# Reading a nanobody interface on an HPF/RaiA family protein

The starting design is a nanobody that sits across the strands and neighbouring loop of its target, an HPF/RaiA family ribosome-associated protein from a Candidatus Woesearchaeota archaeon. Every verdict on binding comes from a computed assessment of a modelled structure, with nothing measured.

Target: MNEIQYSGISDLNEEERDTLNEISSKSYEKIKNLLKKDDTTVSVHIKTYRQKGEKKKYSVTVKALAPATSIFRSGTTNWIFANALNDAFDRVQNEIKNHFKM

Starting nanobody: QVQLQESGGGLVQAGGSLRLSCAASGQFLRGNDTGWFRQAPGKEREFVALIFSDDGLTYYADSVQGRFTISRDNAETTVYLQMNSLKPEDTAVYYCAAVEFVYSITTGSFDYWGQGTQVTVSS

The predicted pose of the binder on its target:
């Protein structure tokens, strides 16, 4: 089925969507290898916050789910989308490693 | 202080359907991941279904996949468990559970629990 699920992406521009797909695909493979499950699902949820003016702030939530395992998730916020996204994935990977004493 | 309240349990014949509801005071469930657990006589409480508060993603135990559906009303204040194609093995007390951030599908991961509602499936 769908290995990576995205939500909250309607406010992302084309470049941000490309970044989302590129980073998430690479990170999904790492997560799948850490969980050792081919049927791993990763969920990425984006919230975009606008201050008065033109700045955007991004909140990224990543979840990793596999059958019969714990749920691993993180939330990060950053003014730079790629940084929020990478940090959220790194935290999930670390949670998986800590859970399995890697 | 916060109590979850299940409703909709009862006696049903095999192959039938029931819909369970879980509510709490005010808008408590809006900000919480909510799940269903069940406990059959002589067994440990087991995970059934989960819905995440932030994105609505759902997750199911293998034993109920394709037969049960967890959902929320439009106001996100009530969580439902639609149970179709019920089997005698589904007989249990069903518990609603909630937590701000779920990290596992174990009972210890959930902070708030209801009193449970009995579901009995006759053959």
């Amino acid at each position: 089925m769908n290995e990576i699920q995205y939500s909250g992406i309607s406010d992302l521009n084309e470049e941000e969507r490309d970044t989302l797909n590129e980073i998430s695909s690479k990170s999904y493979e790492k997560i799948k290898n850490l969980l050792k499950k081919d049927d791993t699902t990763v969920s990425v949820h984006i919230k975009t916050y606008r201050q008065k003016g033109e700045k955007k702030k991004y909140s990224v939530t990543v979840k990793a789910l596999a059958p019969a395992t714990s749920i691993f998730r993180s939330g990060t916020t950053n003014w730079i989308f790629a940084n929020a996204l990478n940090d959220a994935f790194d935290r999930v990977q670390n949670e998986i490693k800590n859970h399995f004493k890697m | 202080q916060v109590q979850l309240q299940e409703s909709g349990g009862g006696l049903v014949q095999a192959g039938g359907s029931l819909r369970l509801s879980c509510a709490a005071s005010g808008q408590f469930l809006r900000g919480n991941d909510t799940g269903w657990f069940r406990q059959a006589p002589g067994k440990e409480r087991e995970f059934v279904a989960l819905i995440f508060s932030d994105d609505g993603l759902t997750y199911y135990a293998d034993s109920v996949q394709g037969r049960f559906t967890i959902s929320r009303d439009n106001a996100e204040t009530t969580v439902y468990l639609q149970m179709n194609s019920l089997k005698p093995e589904d007989t249990a007390v069903y518990y609603c559970a909630a937590v701000e951030f779920v990290y596992s599908i174990t009972t210890g991961s959930f902070d708030y629990w209801g009193q449970g509602t009995q579901v009995t499936v006759s053959s």

Numbering is sequential along each chain, with no antibody scheme. The nanobody's D33 in CDR1 and D54 and D55 in CDR2 form salt bridges with a basic patch, target K63 and R73. Its F52 rests against that patch and target L65 and I71, while its L57 and Y59 also meet target L65. CDR3 residues 101 to 105 run along target S70, I71 and R73.

## CDR2 and CDR3 around target I71 and the basic patch

The first variant combines L50V and S104Q, and predicted affinity decreases sharply. In the starting design, L50 only grazes target I71 and S104 lies against target S70. The variant has no reliable pose, so the cause is unclear and the start remains the incumbent, the best design so far.

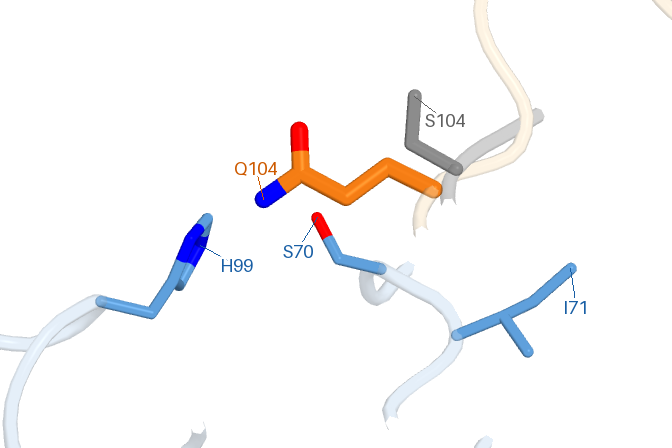
S104Q is overlaid on the earlier pose near target S70, I71 and H99, with the old side chain gray, the new one orange and target residues blue. Dashes in these pictures mark polar contacts in a single prediction; some don't hold up in repeat predictions, and the text doesn't count them.

With V102D, predicted affinity decreases. Valine packs against target I71 and makes a backbone hydrogen bond to target R73, whereas the aspartate variant cannot be placed with confidence. A carboxylate is probably a poor neighbour for isoleucine, even with an arginine nearby.

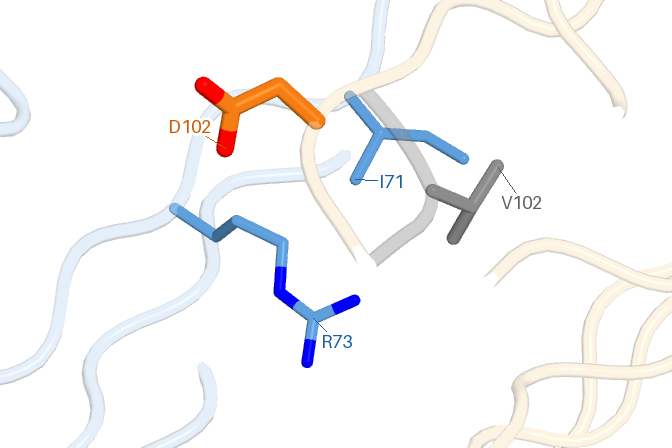
V102D is overlaid on the earlier pose beside target I71 and R73.

Pairing D54L with D55N brings a large decrease in predicted affinity. D54 forms salt bridges with target K63 and R73, while D55 pairs with target K63, hydrogen-bonds to target S43 and touches target H45. No convincing pose remains, plausibly because both negative charges are gone.

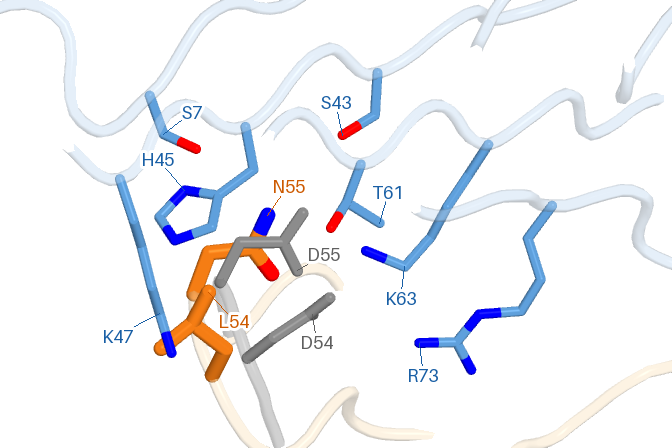
D54L and D55N are overlaid on the earlier pose near target S43, H45, K63 and R73.

For F101Y with I105L, predicted affinity increases, and this becomes the incumbent. The new side chains keep the old partners, target R73 and I71 respectively. Elsewhere, binder L57 trades target L65 for S43, and binder Y59 loses its hydrogen bonds to the target backbone. These shifts do not clearly explain the gain.

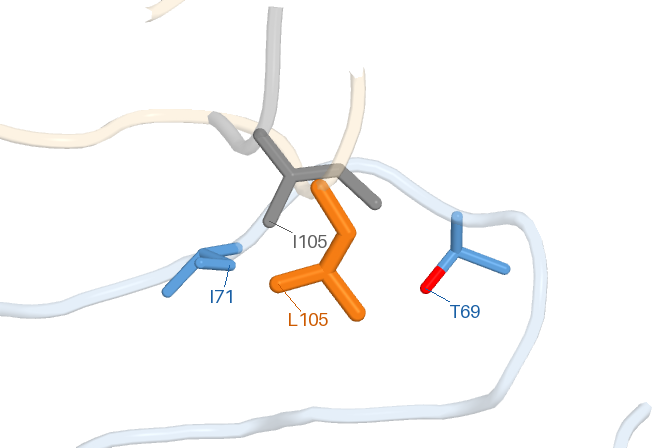
I105L is shown with target T69 and I71.

## CDR2 on the target's strands

L57W increases predicted affinity greatly and is carried forward. Leucine touches target S43 and K63. Tryptophan keeps both, extends to target Q5, T41 and L65, and hydrogen-bonds to that glutamine. Its broad ring and NH donor seem well suited to this partly polar surface, apparently outweighing the packing lost between binder F52 and target L65, and between binder L105 and target I71.

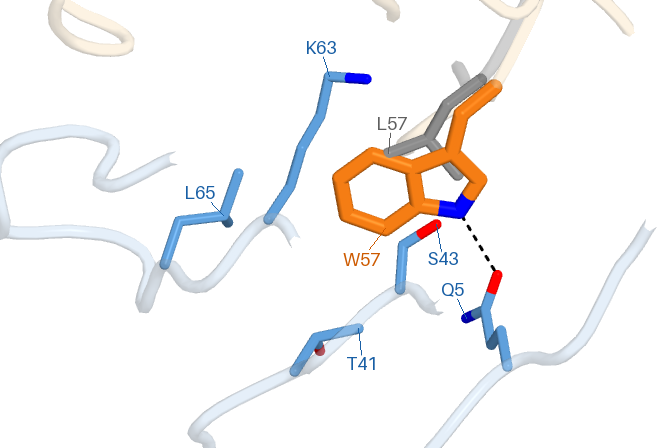
L57W is shown with target Q5, T41, S43, K63 and L65.

When L50F comes with D54Q, predicted affinity decreases steeply. The incumbent's L50 just brushes target I71, and its D54 pairs with target K63. Added bulk, lost charge or both could be responsible, but the variant offers no dependable pose to inspect.

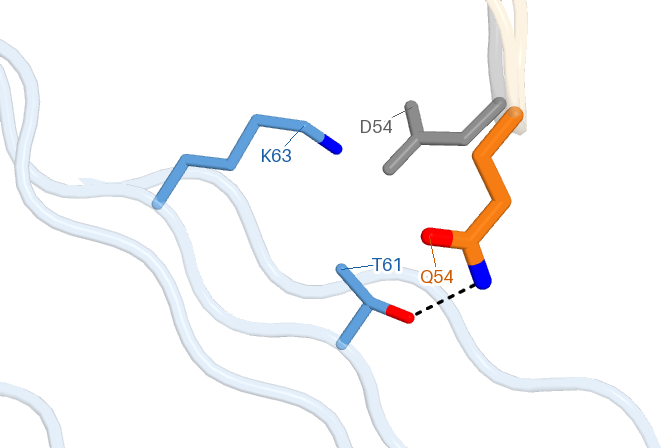
D54Q is shown with target T61 and K63.

## CDR3 along target I71 and R73

V99G with Y103T leaves predicted affinity essentially unchanged, so the incumbent stays. Binder position 99 has no steady target contact before or after. Threonine at 103 keeps the backbone-to-backbone hydrogen bond with target I71, which may be why the ring is dispensable here.

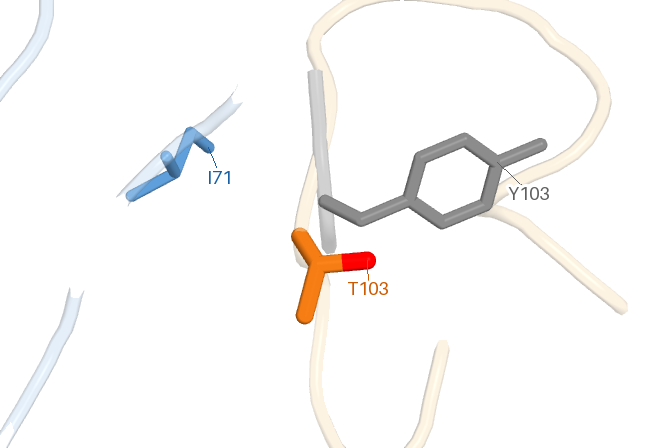
Y103T is shown beside target I71.

Y101R and T106K together increase predicted affinity, and both join the incumbent. Arginine lies against target R73 as tyrosine did, now bringing like charges close, while neither residue at 106 makes a lasting target contact. The contacts do not account for this gain, and neither mutation can be credited alone.

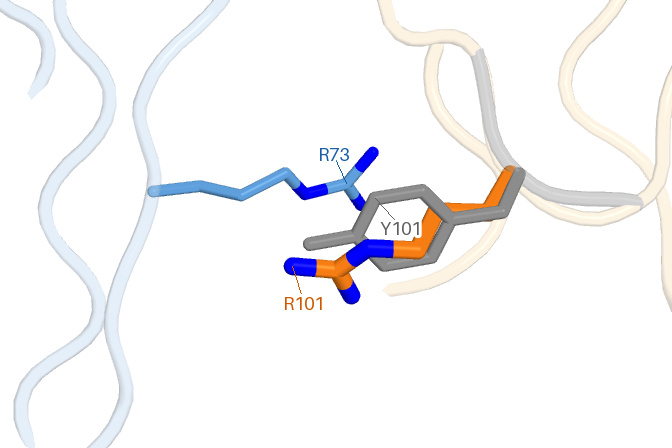
Y101R is shown beside target R73.

## CDR2 from target L65 to the basic patch

Combining Y59N and L105S decreases predicted affinity sharply. Y59 rests on target T41 and L65, and L105 now sits against target P67. The variant has no trustworthy pose, perhaps because two small polar side chains cannot replace that largely nonpolar packing.

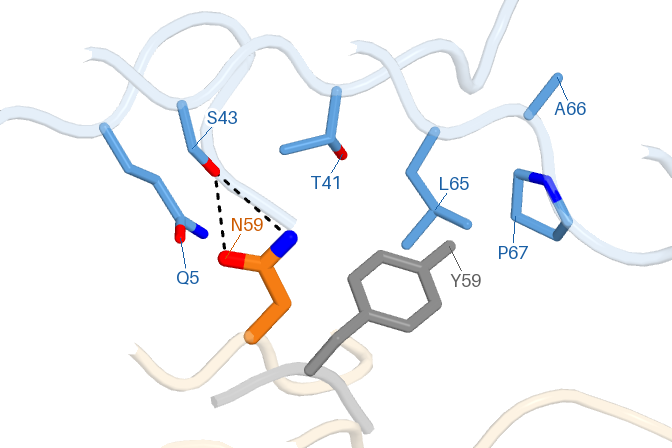
Y59N is shown with target T41, L65, A66 and P67.

With Y59T alone, predicted affinity decreases. Threonine still touches target L65 but loses target T41, and binder L105 moves from target P67 to I71. The tyrosine's reach across the strands probably contributes something the shorter side chain cannot.

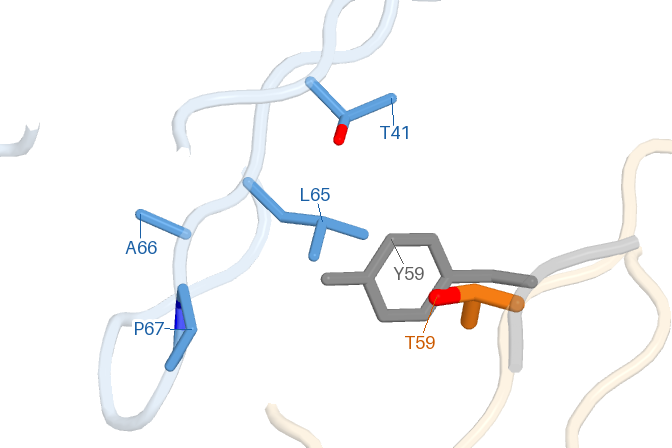
Y59T is shown with target T41, L65, A66 and P67.

D54N plus R101P produces a large decrease in predicted affinity. Asparagine replaces the salt bridges to target K63 and R73 with a hydrogen bond to the lysine. Proline hardly reaches target R73, and binder L105 leaves target P67. Lost charge and a constrained CDR3 backbone are both plausible causes.

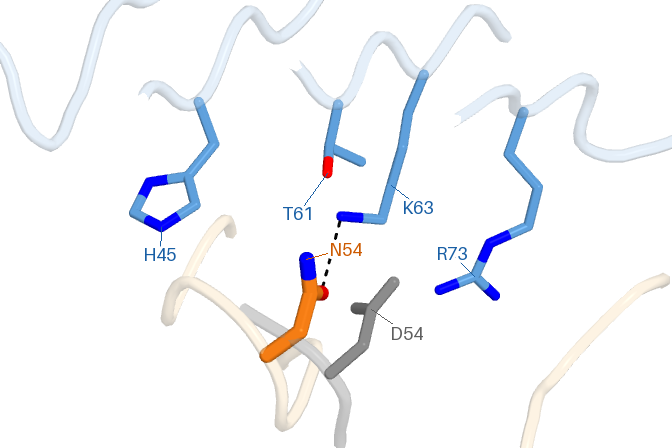
D54N is shown with target H45, T61, K63 and R73.

For D54T with Y59Q, predicted affinity decreases heavily. The pair removes both the carboxylate bridging target K63 and R73 and the ring covering target T41 and L65. Either loss could matter, and the variant's placement is too uncertain to assign new contacts.

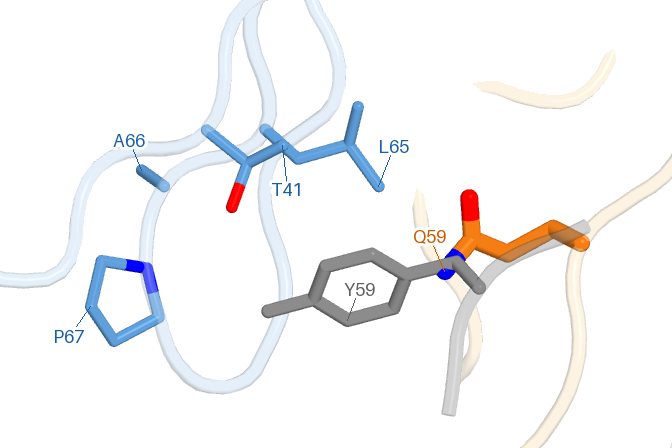
Y59Q is shown with target T41, L65, A66 and P67.

The reversion W57L decreases predicted affinity greatly. Of tryptophan's contacts with target Q5, T41, S43, K63 and L65, leucine retains only the serine, and binder L105 also loses target P67. The swap has now been isolated in both directions, supporting the idea that broad coverage at 57 matters.

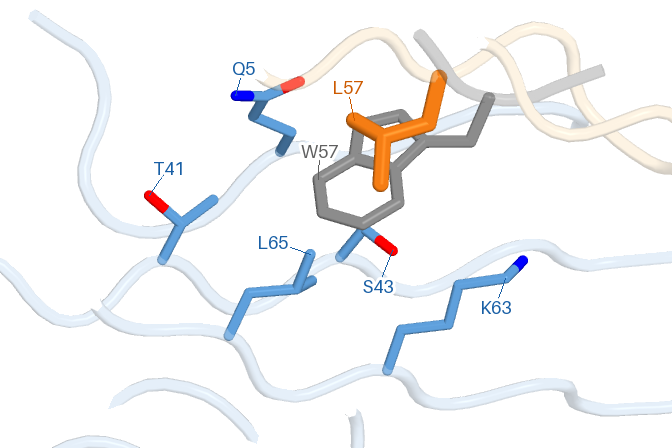
W57L is shown with target Q5, T41, S43, K63 and L65.

When Y59W accompanies L105M, predicted affinity decreases. Tryptophan keeps tyrosine's partners, target T41 and L65, while methionine meets target I71 instead of P67. Binder W57 stops packing against target Q5, so a larger ring at 59 may disturb its neighbour, though the methionine could also be responsible.

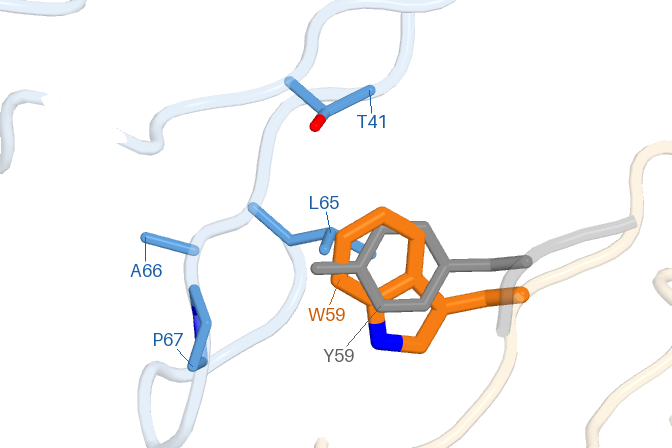
Y59W is shown with target T41, L65, A66 and P67.

## The salt bridges and neighbouring CDR3

V102H with Y103F gives a steep decrease in predicted affinity. Histidine gives up valine's packing against target I71 and only skims target R73, which also loses its salt bridge to binder D54. Phenylalanine preserves the backbone hydrogen bond to target I71. That makes position 102 the likelier cause, although this pair does not isolate it.

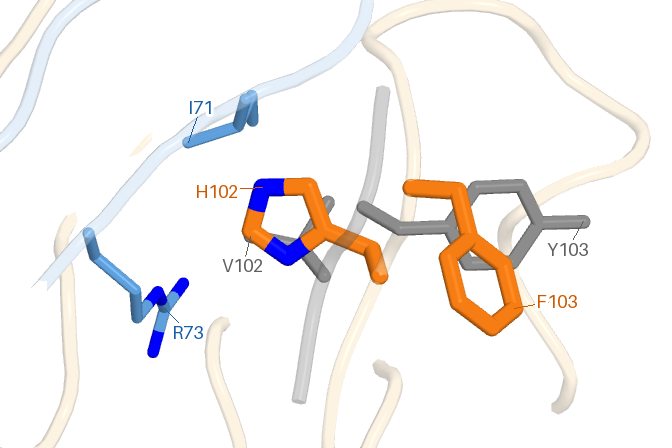
V102H and Y103F are shown with target I71 and R73.

On its own, D55N decreases predicted affinity sharply. Asparagine still rests against target H45, but the salt bridge to target K63 becomes a hydrogen bond, and binder D54 loses its bridge to target R73. Because the side chain's shape hardly changes, this is the cleanest suggestion that the patch needs negative charge.

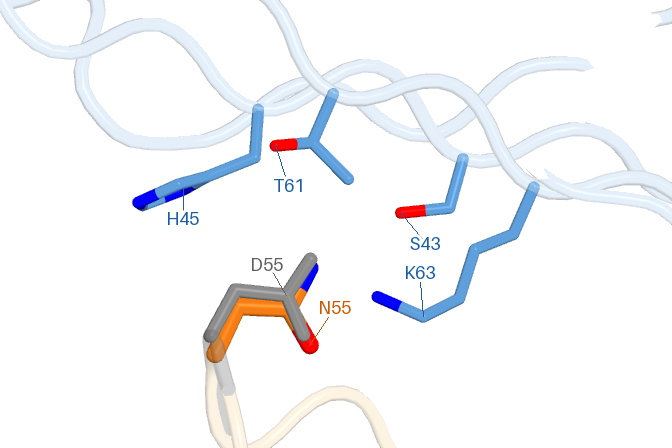
D55N is shown with target S43, H45, T61 and K63.

With D33N and L105P, predicted affinity decreases greatly. In the incumbent, D33 pairs with target R73 and L105 leans on target P67. The variant finds no reliable pose, which could reflect the missing charge, proline's restriction of the loop, or both.

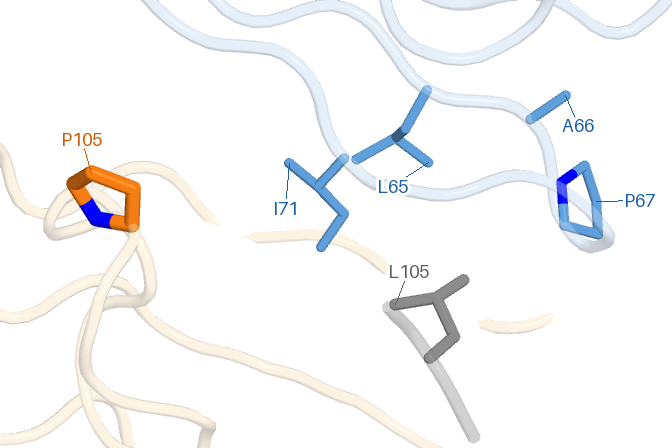
L105P is overlaid on the earlier pose near target L65, A66, P67 and I71.

## What this surface asks of a binder

The best design carries L57W, F101R, I105L and T106K relative to the start. Its predicted affinity is much higher, and its interface is modelled with confidence.

Best design: QVQLQESGGGLVQAGGSLRLSCAASGQFLRGNDTGWFRQAPGKEREFVALIFSDDGWTYYADSVQGRFTISRDNAETTVYLQMNSLKPEDTAVYYCAAVERVYSLKTGSFDYWGQGTQVTVSS

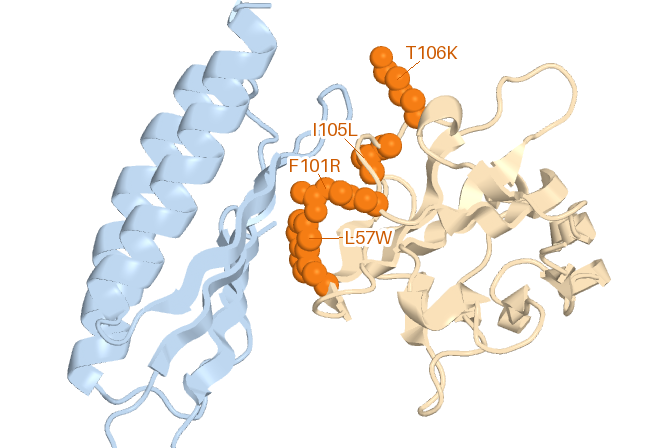
The whole final complex is shown with the target pale blue, the binder pale orange and side chains that differ from the start as orange spheres.

The predictions favor aspartates at binder positions 33, 54 and 55, facing target K63 and R73. The case is clearest for D55, since the other two change only alongside second mutations. Beside them, the predictions favor tryptophan at 57 spanning the strands and tyrosine at 59 reaching target T41 and L65. Binder F52 sits within the interface but is never varied.

In CDR3, the favored arrangement has a compact hydrophobic residue at 102 against target I71, a backbone hydrogen bond from 103, and leucine at 105 by the target loop. R101 and K106 are favored as a pair, for reasons the contacts leave open. The changes to avoid, on these predictions, are neutralizing the aspartates, shrinking the aromatics at 57 or 59, and placing a charged or polar side chain at 102.